# A minibinder against a Terriglobia transglycosylase SLT domain protein

Our target was a transglycosylase SLT domain-containing protein from Terriglobia: MRKLITSGMFVMGIVSLPVSMSLSQARTTPSSDYRNDPRLQTLRNFFSKAECPAAKYSEAFLEAADAYELDWRLLPSLSFVESTGGKSARFNNLFGWDSGRAHFPNPIAAIHAVGYKLANSILYKDKSLDRLLATYNPKLEYAQKVKSVMRRISPSE

We began with this 92-residue minibinder: QEEEERRRRDREYLIELLERFLENPVDPSVPSDFSRFADENPDFEASALTPEMYALLFFIADYAEEVKEDDEELKEALKAAARELLRRLRRQ

Here is the predicted structure of the unmutated complex.
């Protein structure tokens, strides 16, 4: 029906501006930031337990989330719902973009391309998580599935 | 050597496309030229662009065909992405 990139916006910066500013300051650009970041091992464990190819891109998920001020669980959860963390992805299309037809030069490019759109497209920016997910996929159960995966990655907050 | 010169020419052409886009975001020839560039230069996107630069290009190319003269918010978002991509391309 509609492409997955239609309307809606999730803005972690609005809800978590004070918190994400502190977290951003604590995680500056040196490569050592993610090595000591507990989110990294959490993502690796989540994807590895499900035997997902996406496990090796856990650092890229965090980098994109920080760069685009998204909830760090959002992009991994979308990839899990759309391609089971890469198991059913073709053309590096972890997120099922354009009904699975989108081609990306590599999975890290896909992560950044989708992350940037969620943060900057008028269809997605400044919207609540529920509205963002309804725009991403209007099917009623979709938002519940994605939020369930987000809780599985990190059950608090 | 030949690959390095090819990358330089591709970078210069992409800069030219982005400059034309900024001059007239609703120019119908620009989306066609972006599509042709992508089809003809898959190695350039994979090897010459950082993931953040690719995200900017993807955003521009995906919406360039849909932008209308009266879509002020979309025009400004696309122009902002194009300016940032140009800034990064020119720093190389």
């Amino acid at each position: 029906m509609r492409k997955l990139i239609t309307s809606g916006m999730f803005v972690m910066g609005i809800v978590s501006l004070p918190v994400s500013m502190s977290l951003s300051q604590a995680r500056t650009t040196p490569s050592s930031d993610y090595r000591n970041d507990p989110r990294l091992q959490t993502l690796r464990n989540f994807f590895s337990k499900a035997e997902c190819p996406a496990a090796k891109y856990s650092e890229a998920f965090l980098e994109a989330a920080d760069a685009y001020e998204l909830d760090w669980r959002l992009l991994p959860s979308l990839s899990f719902v759309e391609s089971t963390g890469g198991k059913s992805a073709r053309f590096n299309n972890l997120f099922g973009w354009d009904s699975g037809r989108a081609h990306f030069p590599n999975p890290i490019a896909a992560i950044h391309a989708v992350g940037y759109k969620l943060a900057n497209s008028i269809l997605y920016k400044d919207k609540s998580l529920d509205r963002l997910l309804a725009t991403y996929n209007p099917k009623l159960e979709y938002a519940q599935k994605v939020k369930s995966v987000m809780r599985r990655i990190s059950p608090s907050e | 050597q030949e690959e390095e010169e090819r990358r330089r020419r591709d970078r210069e052409y992409l800069i030219e496309l982005l400059e034309r886009f900024l001059e007239n975001p609703v120019d119908p020839s620009v989306p066609s030229d972006f599509s042709r560039f992508a089809d003809e230069n898959p190695d350039f996107e994979a090897s010459a662009l950082t993931p953040e630069m690719y995200a900017l290009l993807f955003f521009i190319a995906d919406y360039a065909e849909e932008v209308k003269e009266d879509d002020e918010e979309l025009k400004e978002a696309l122009k902002a992405a194009a300016r940032e991509l140009l800034r990064r391309l020119r720093r190389q």

The site centred on a target helix carrying Ile108, Ala109, His112, Ala113, Tyr116, Lys117 and Asn120, flanked by loop residues Trp97, Phe104, Pro105 and Ser121. The binder laid its fourth helix, including positions 51 to 63, along this surface.

Every structure and outcome here came from computation, and none from an assay. Each mutant was built on the best design so far, which we'll call the reference, and compared with it. Mutations always refer to the binder.

## 1. P51K/E52R

The binder's Pro51 rested on target Ile108 and His112, while Glu52 only grazed Ala67, Tyr68 and His112. The P51K/E52R change greatly decreased predicted affinity.

No reliable binding arrangement emerged. A long, charged lysine may have been a poor substitute for a compact ring against isoleucine, though the two mutations were not separated.

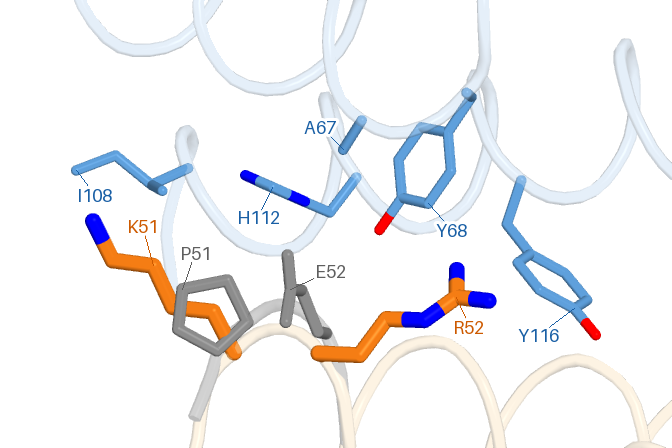
P51K/E52R laid onto the earlier pose near target Ile108 and His112, with old side chains gray, new ones orange and target residues blue. These views use one predicted model apiece and draw its polar contacts as dashes; the text follows the consensus of the predictions, so the two can differ.

## 2. F58E/E73A

The binder's Phe58 sat against target Trp97, Phe104 and Ala113; Glu73, in the fifth helix, had no lasting contact. With F58E/E73A, the modelled complex was likely far looser.

This mutant could not be placed with confidence either. Suspicion fell on Glu58, since burying a carboxylate among aromatic rings strips it of water with little in return.

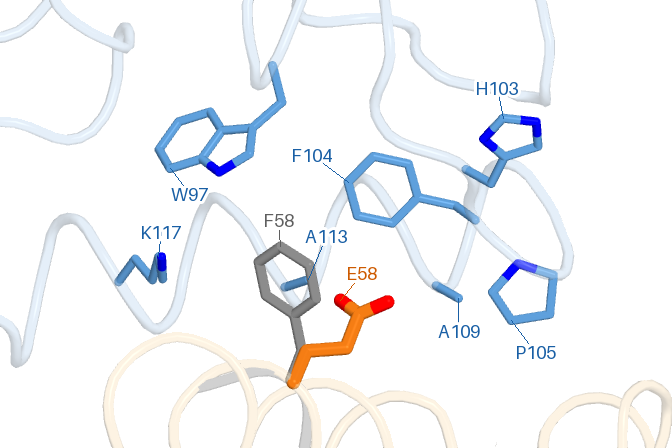
F58E laid onto the earlier pose, near target Trp97, Phe104 and Ala113.

## 3. L57W

Leu57 belonged to the binding helix but made no steady contact with the target. With L57W, the reference was predicted to be outperformed, and this mutant took its place.

The pose shifted, yet Trp57 did not engage the target either, so contacts did not explain the gain. The larger ring may have altered the binder's own packing.

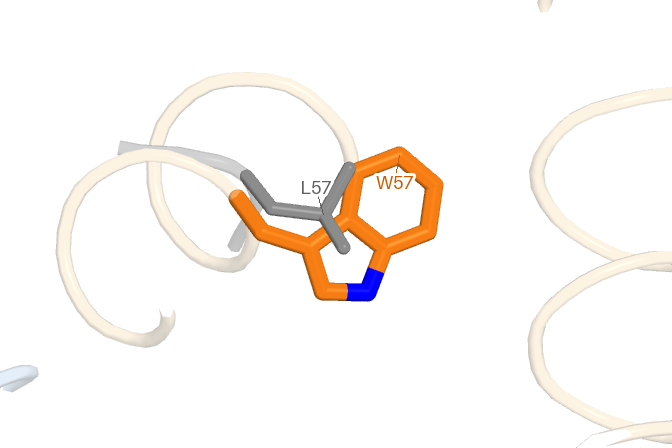
L57W, with no target residue close enough to be drawn.

## 4. A46W/D62Y

The binder's Ala46 brushed target Pro105 and Asn106, and Asp62 formed a salt bridge with target Lys117. Modelled in complex, the A46W/D62Y mutant was seemingly a weaker binder.

In a shifted pose, Trp46 leaned on target Pro105, and Tyr62 on Ile5 and Phe10. The salt bridge was gone, as was a hydrogen bond from binder Tyr63 to target Ser121. The new nonpolar contacts apparently did not repay those losses.

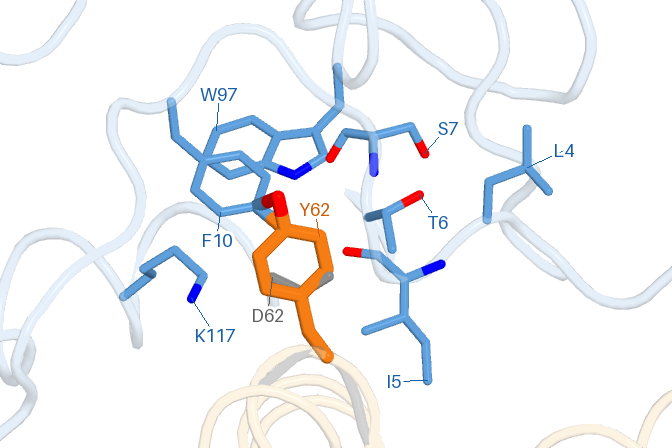
D62Y with the old binder laid onto the new pose, near target Ile5, Phe10 and Lys117.

## 5. E52M/Y54W

The binder's Glu52 lay at the edge of the site, while Tyr54 covered target Phe104, Pro105, Ala109 and Ala113. The E52M/Y54W change sharply lowered predicted affinity.

The binder moved, with Met52 meeting target Tyr68 and Ala55 reaching target Ala113. Trp54 kept its predecessor's partners except Phe104. Perhaps the wider indole fitted this patch poorly, although methionine could have shared the blame.

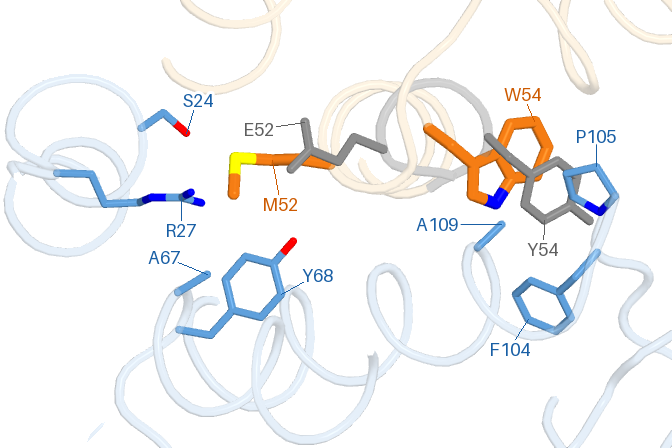
E52M/Y54W near target Tyr68, Phe104, Pro105 and Ala109.

## 6. E52L/A55G

Beside the loosely engaged Glu52, the binder's Ala55 nestled against target His112 and Tyr116. The complex bearing E52L/A55G was expected to be much looser.

Leu52 and Gly55 only skimmed the target, and in the altered pose binder Phe58 lost target Trp97. Glycine removes a methyl group and tends to destabilize helices, and either effect could have mattered.

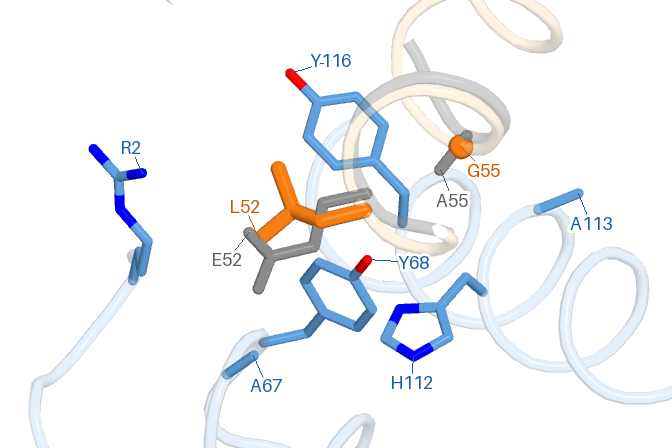
E52L/A55G near target Tyr68, His112 and Tyr116.

## 7. E52R/L74R

The binder's Glu52 still only grazed target Ala67, Tyr68 and His112, and Leu74, in the fifth helix, had no stable contact. E52R/L74R was predicted to beat the reference, so both mutations joined L57W.

Arg52 remained peripheral, but Arg74 reached target Ile122, and binder Ala81 met target Tyr116. The shift cost binder Phe58 and Tyr63 their contacts with target Lys117, and Tyr63 its bond to Ser121. Recruiting the fifth helix plausibly outweighed this. Arginine's acceptance at 52 also pointed to P51K as the earlier problem.

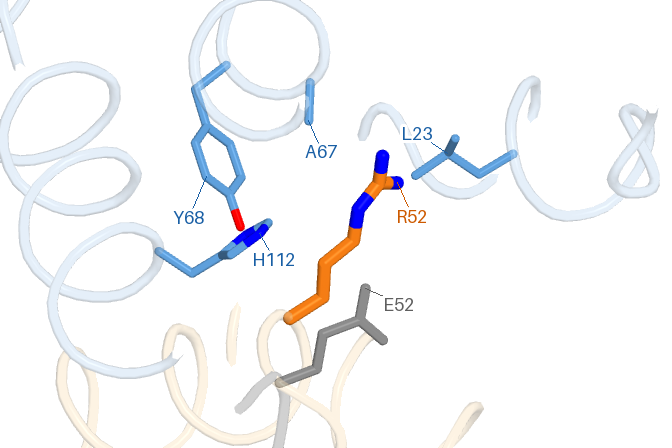
E52R near target Ala67, Tyr68 and His112.

## 8. D62E

The binder's Asp62 was paired with target Lys117. In the model, the D62E mutant seemed no different as a binder, and the reference stayed.

Glu62 kept the salt bridge, hydrogen-bonded to target Trp97 and touched Ile5, while binder Tyr63 regained target Lys117. The charge apparently mattered more than the side chain's length or these extra contacts.

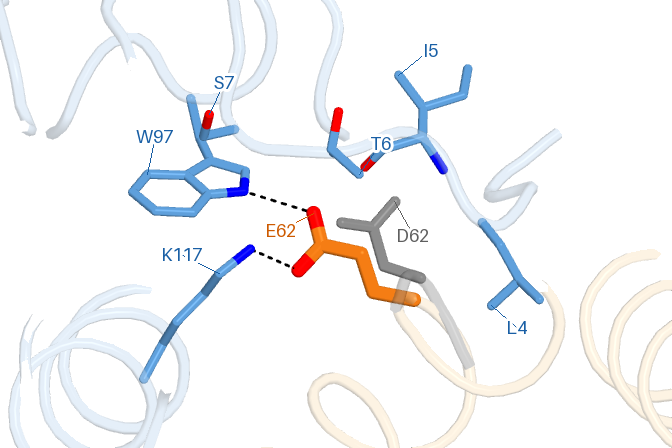
D62E near target Ile5, Trp97 and Lys117.

## 9. F59M

The binder's Phe59 spanned target Tyr116, Lys117, Asn120 and Ser121. The F59M change decreased predicted affinity.

Met59 no longer reached Asn120. As the pose moved, binder Phe58 picked up target Lys117, but binder Ala81 left target Tyr116. In this setting, a flexible chain seemingly supported the arrangement less well than a flat ring.

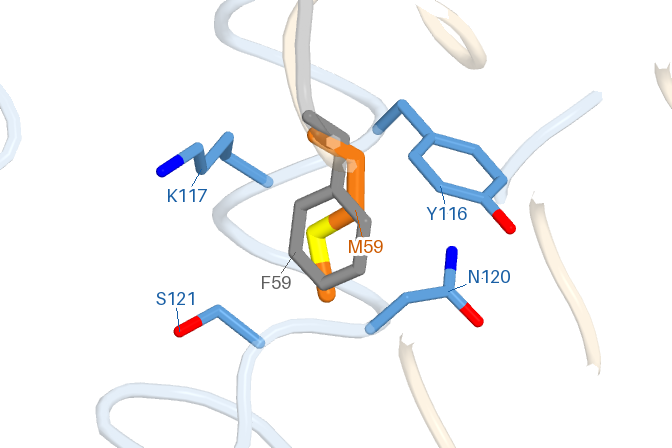
F59M with the old binder laid onto the new pose, near target Tyr116, Lys117, Asn120 and Ser121.

## 10. D62E/A77S

The binder's Asp62 bridged to target Lys117, and Ala77 lightly touched target Asn120. With D62E/A77S, the modelled complex was likely no different from the reference's, so neither mutation was kept.

Glu62 again engaged target Lys117 and Trp97, and Ser77 hydrogen-bonded to the backbone of target Asn120. A surface hydrogen bond often just replaces one to water, which may be why it bought nothing.

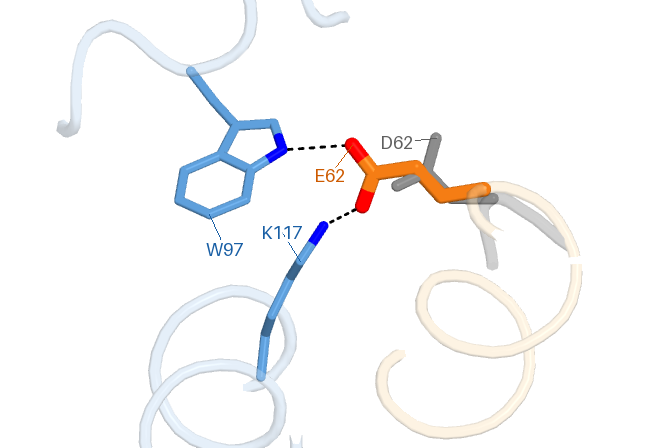
D62E near target Trp97 and Lys117.

## 11. F59M/D62E

These mutations replaced the binder's ring over target Tyr116, Lys117, Asn120 and Ser121, and its aspartate beside Lys117. Against F59M/D62E, the reference was predicted to be by far the better binder.

Glu62 held target Trp97 and Lys117, but Met59 again missed Asn120, and binder Ala81 again lost target Tyr116. The contacts did not explain why the pair fared worse than F59M alone.

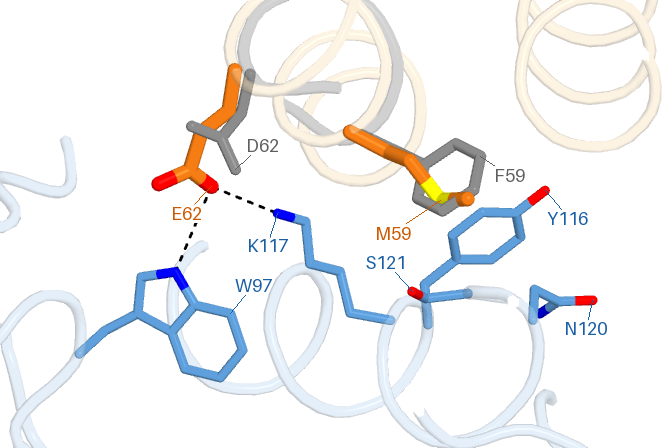
F59M/D62E near target Trp97, Tyr116, Lys117 and Asn120.

## 12. A55F/F59N

The binder's Ala55 and Phe59, a turn apart, both lay against target Tyr116, with Ala55 also touching His112. When modelled, the A55F/F59N mutant appeared a much weaker binder.

It had no trustworthy pose. Phenylalanine probably crowded a space suited to a methyl group, while asparagine gave up a broad nonpolar surface; either could have been enough.

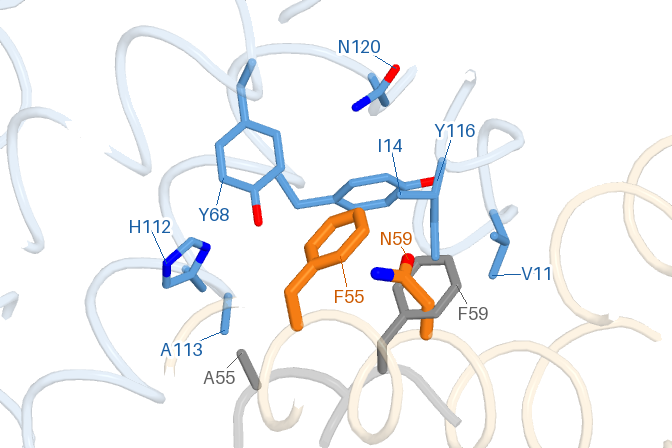
A55F/F59N near target His112, Tyr116 and Asn120.

## 13. R52Y/Y63E

The binder's Arg52 skimmed target Ala67, Tyr68 and His112, and Tyr63 by now had no steady partner. The R52Y/Y63E change increased predicted affinity, and this mutant became the reference.

Tyr52 settled against target Tyr68 and Tyr116. Glu63 formed a salt bridge with target Lys117 and a hydrogen bond with Ser121, although binder Ala81 slipped off target Tyr116. Both the aromatic packing and a second acid beside the lysine could have contributed.

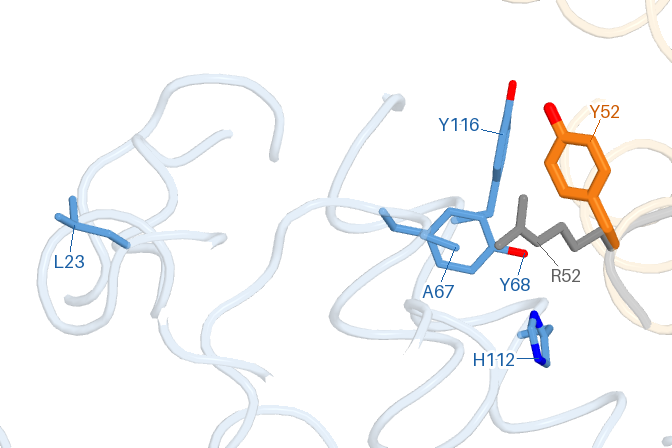
R52Y near target Tyr68, His112 and Tyr116.

## 14. Y52R/F59M

The binder's Tyr52 contacted target Tyr68 and Tyr116, and Phe59 now covered Tyr116, Asn120 and Ser121. The complex bearing Y52R/F59M was predicted to be about as tight, leaving the reference unchanged.

Arg52 hydrogen-bonded to target Tyr68 and lay against His112, so tyrosine seemed dispensable. This time Met59 kept target Asn120 and added Lys117. Perhaps the pose adopted with Glu63 accommodated methionine better.

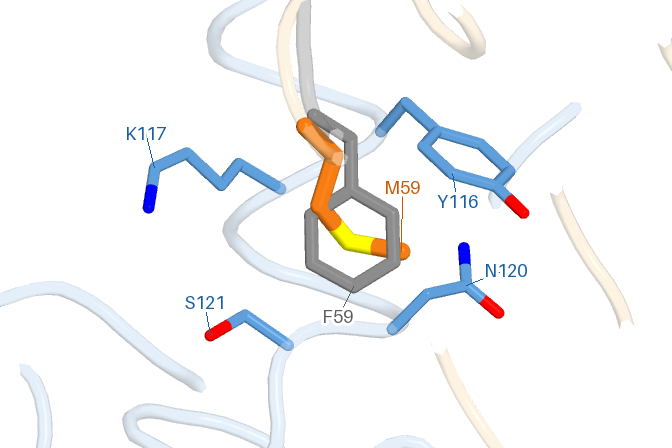
F59M near target Tyr116, Lys117, Asn120 and Ser121.

## 15. E23A/F59M

Glu23, in the binder's first helix, had no regular target contact, while Phe59 lay on target Tyr116, Asn120 and Ser121. E23A/F59M was expected to match the reference, and was not carried forward.

Ala23 stayed out of the interface, and Met59 again retained Asn120. Binder Glu63 packed less against target Lys117 but kept its salt bridge. The cost of methionine thus appeared to depend on its surroundings.

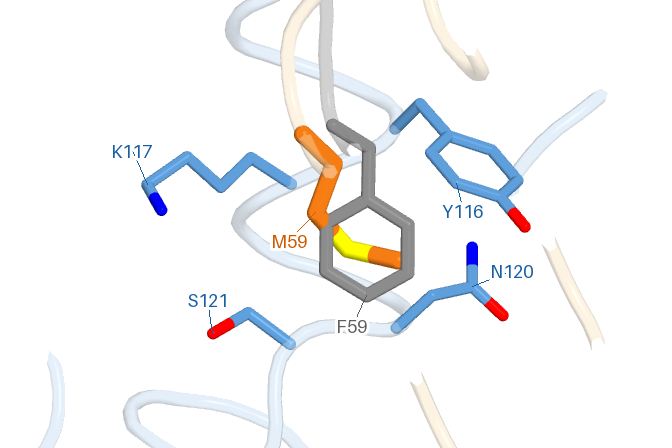
F59M beside target Tyr116, Lys117, Asn120 and Ser121.

## 16. F59D

Here the binder's Phe59, on target Tyr116, Asn120 and Ser121, was changed alone. The modelled F59D mutant was seemingly a weaker binder.

Asp59 still touched target Tyr116 and gained a salt bridge to Lys117, but lost Asn120 and Ser121. Binder Glu63 also lost its packing on Lys117 and its bond to Ser121. A third acid around one lysine was probably poor compensation for the ring.

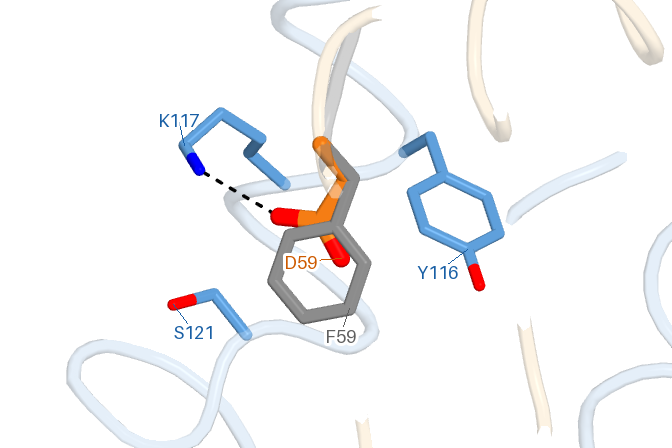
F59D with the old binder laid onto the new pose, near target Tyr116, Lys117 and Ser121.

## 17. F59L/E63R

Along with Phe59's packing around target Tyr116, this pair altered the binder's Glu63, which held target Lys117 and Ser121. The F59L/E63R change greatly reduced predicted affinity.

No dependable pose was found. Arginine would turn attraction to Lys117 into repulsion, making it the likelier cause, but leucine was never tested alone.

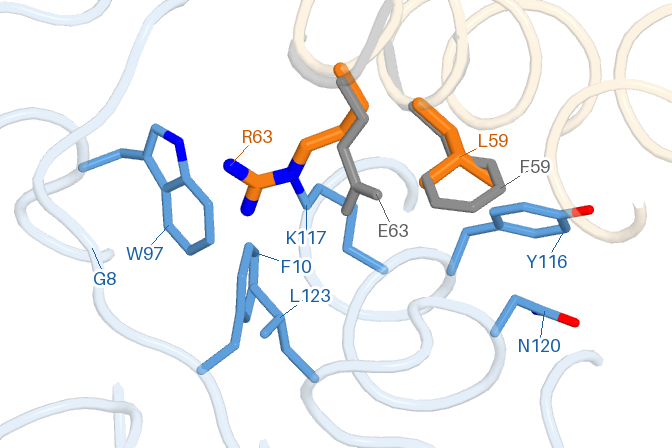
F59L/E63R laid onto the earlier pose, near target Tyr116, Lys117 and Asn120.

## 18. E63N/R74L

The binder's Glu63 engaged target Lys117 and Ser121, and Arg74 lay against target Ile122. With E63N/R74L, the modelled complex was likely far looser.

The pose shifted, Asn63 barely reached Lys117, and Leu74 had no lasting contact. Losing both holds on this end of the site probably explained the drop, though their shares remained unknown.

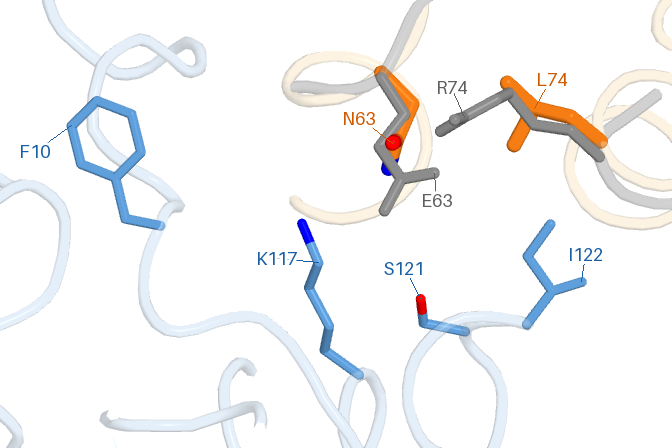
E63N/R74L near target Lys117, Ser121 and Ile122.

## What this target wants from a binder

The best design came from mutant 13 and carried E52Y/L57W/Y63E/L74R relative to the start: QEEEERRRRDREYLIELLERFLENPVDPSVPSDFSRFADENPDFEASALTPYMYALWFFIADEAEEVKEDDEERKEALKAAARELLRRLRRQ

It was predicted to bind far better than the starting design, with a confidently modelled interface. At the margins, binder Glu45 paired with target Arg2, while binder Glu65 and Glu73 touched target Ile5 and Ile122, respectively.

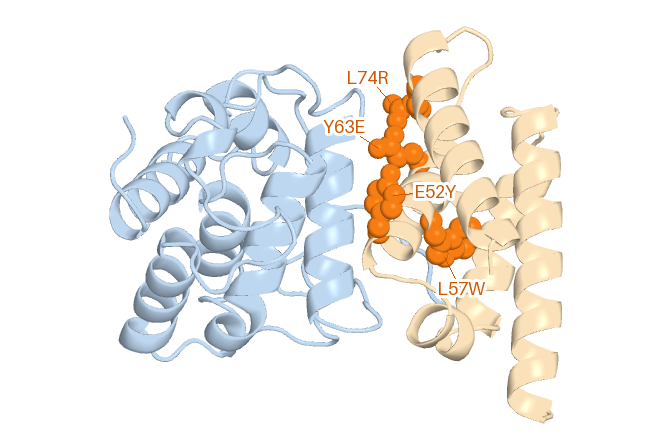
The final complex, with the target pale blue, the binder pale orange and side chains that differ from the start as orange spheres.

The predictions favored a helix with a close-fitting, largely nonpolar face: Pro51 on target Ile108 and His112, Tyr54 on Phe104 and Pro105, a small Ala55 against His112 and Tyr116, Leu56 on Tyr116, and Phe58 beside Trp97 and Phe104. At binder position 59, phenylalanine was the most dependable choice, with methionine tolerated only in designs carrying Glu63. Position 52 accepted tyrosine or arginine, and Trp57 helped without a steady target contact.

Further along, the predictions favored acids facing target Lys117, with aspartate or glutamate at 62 and glutamate at 63, and an Arg74 long enough to reach target Ile122. They argued against charge at 51, 58 or 59, tryptophan at 54, glycine or a bulky ring at 55, and removing or reversing the charges at 62 and 63. Most of those warnings came from paired mutations, so they were less certain for any one position.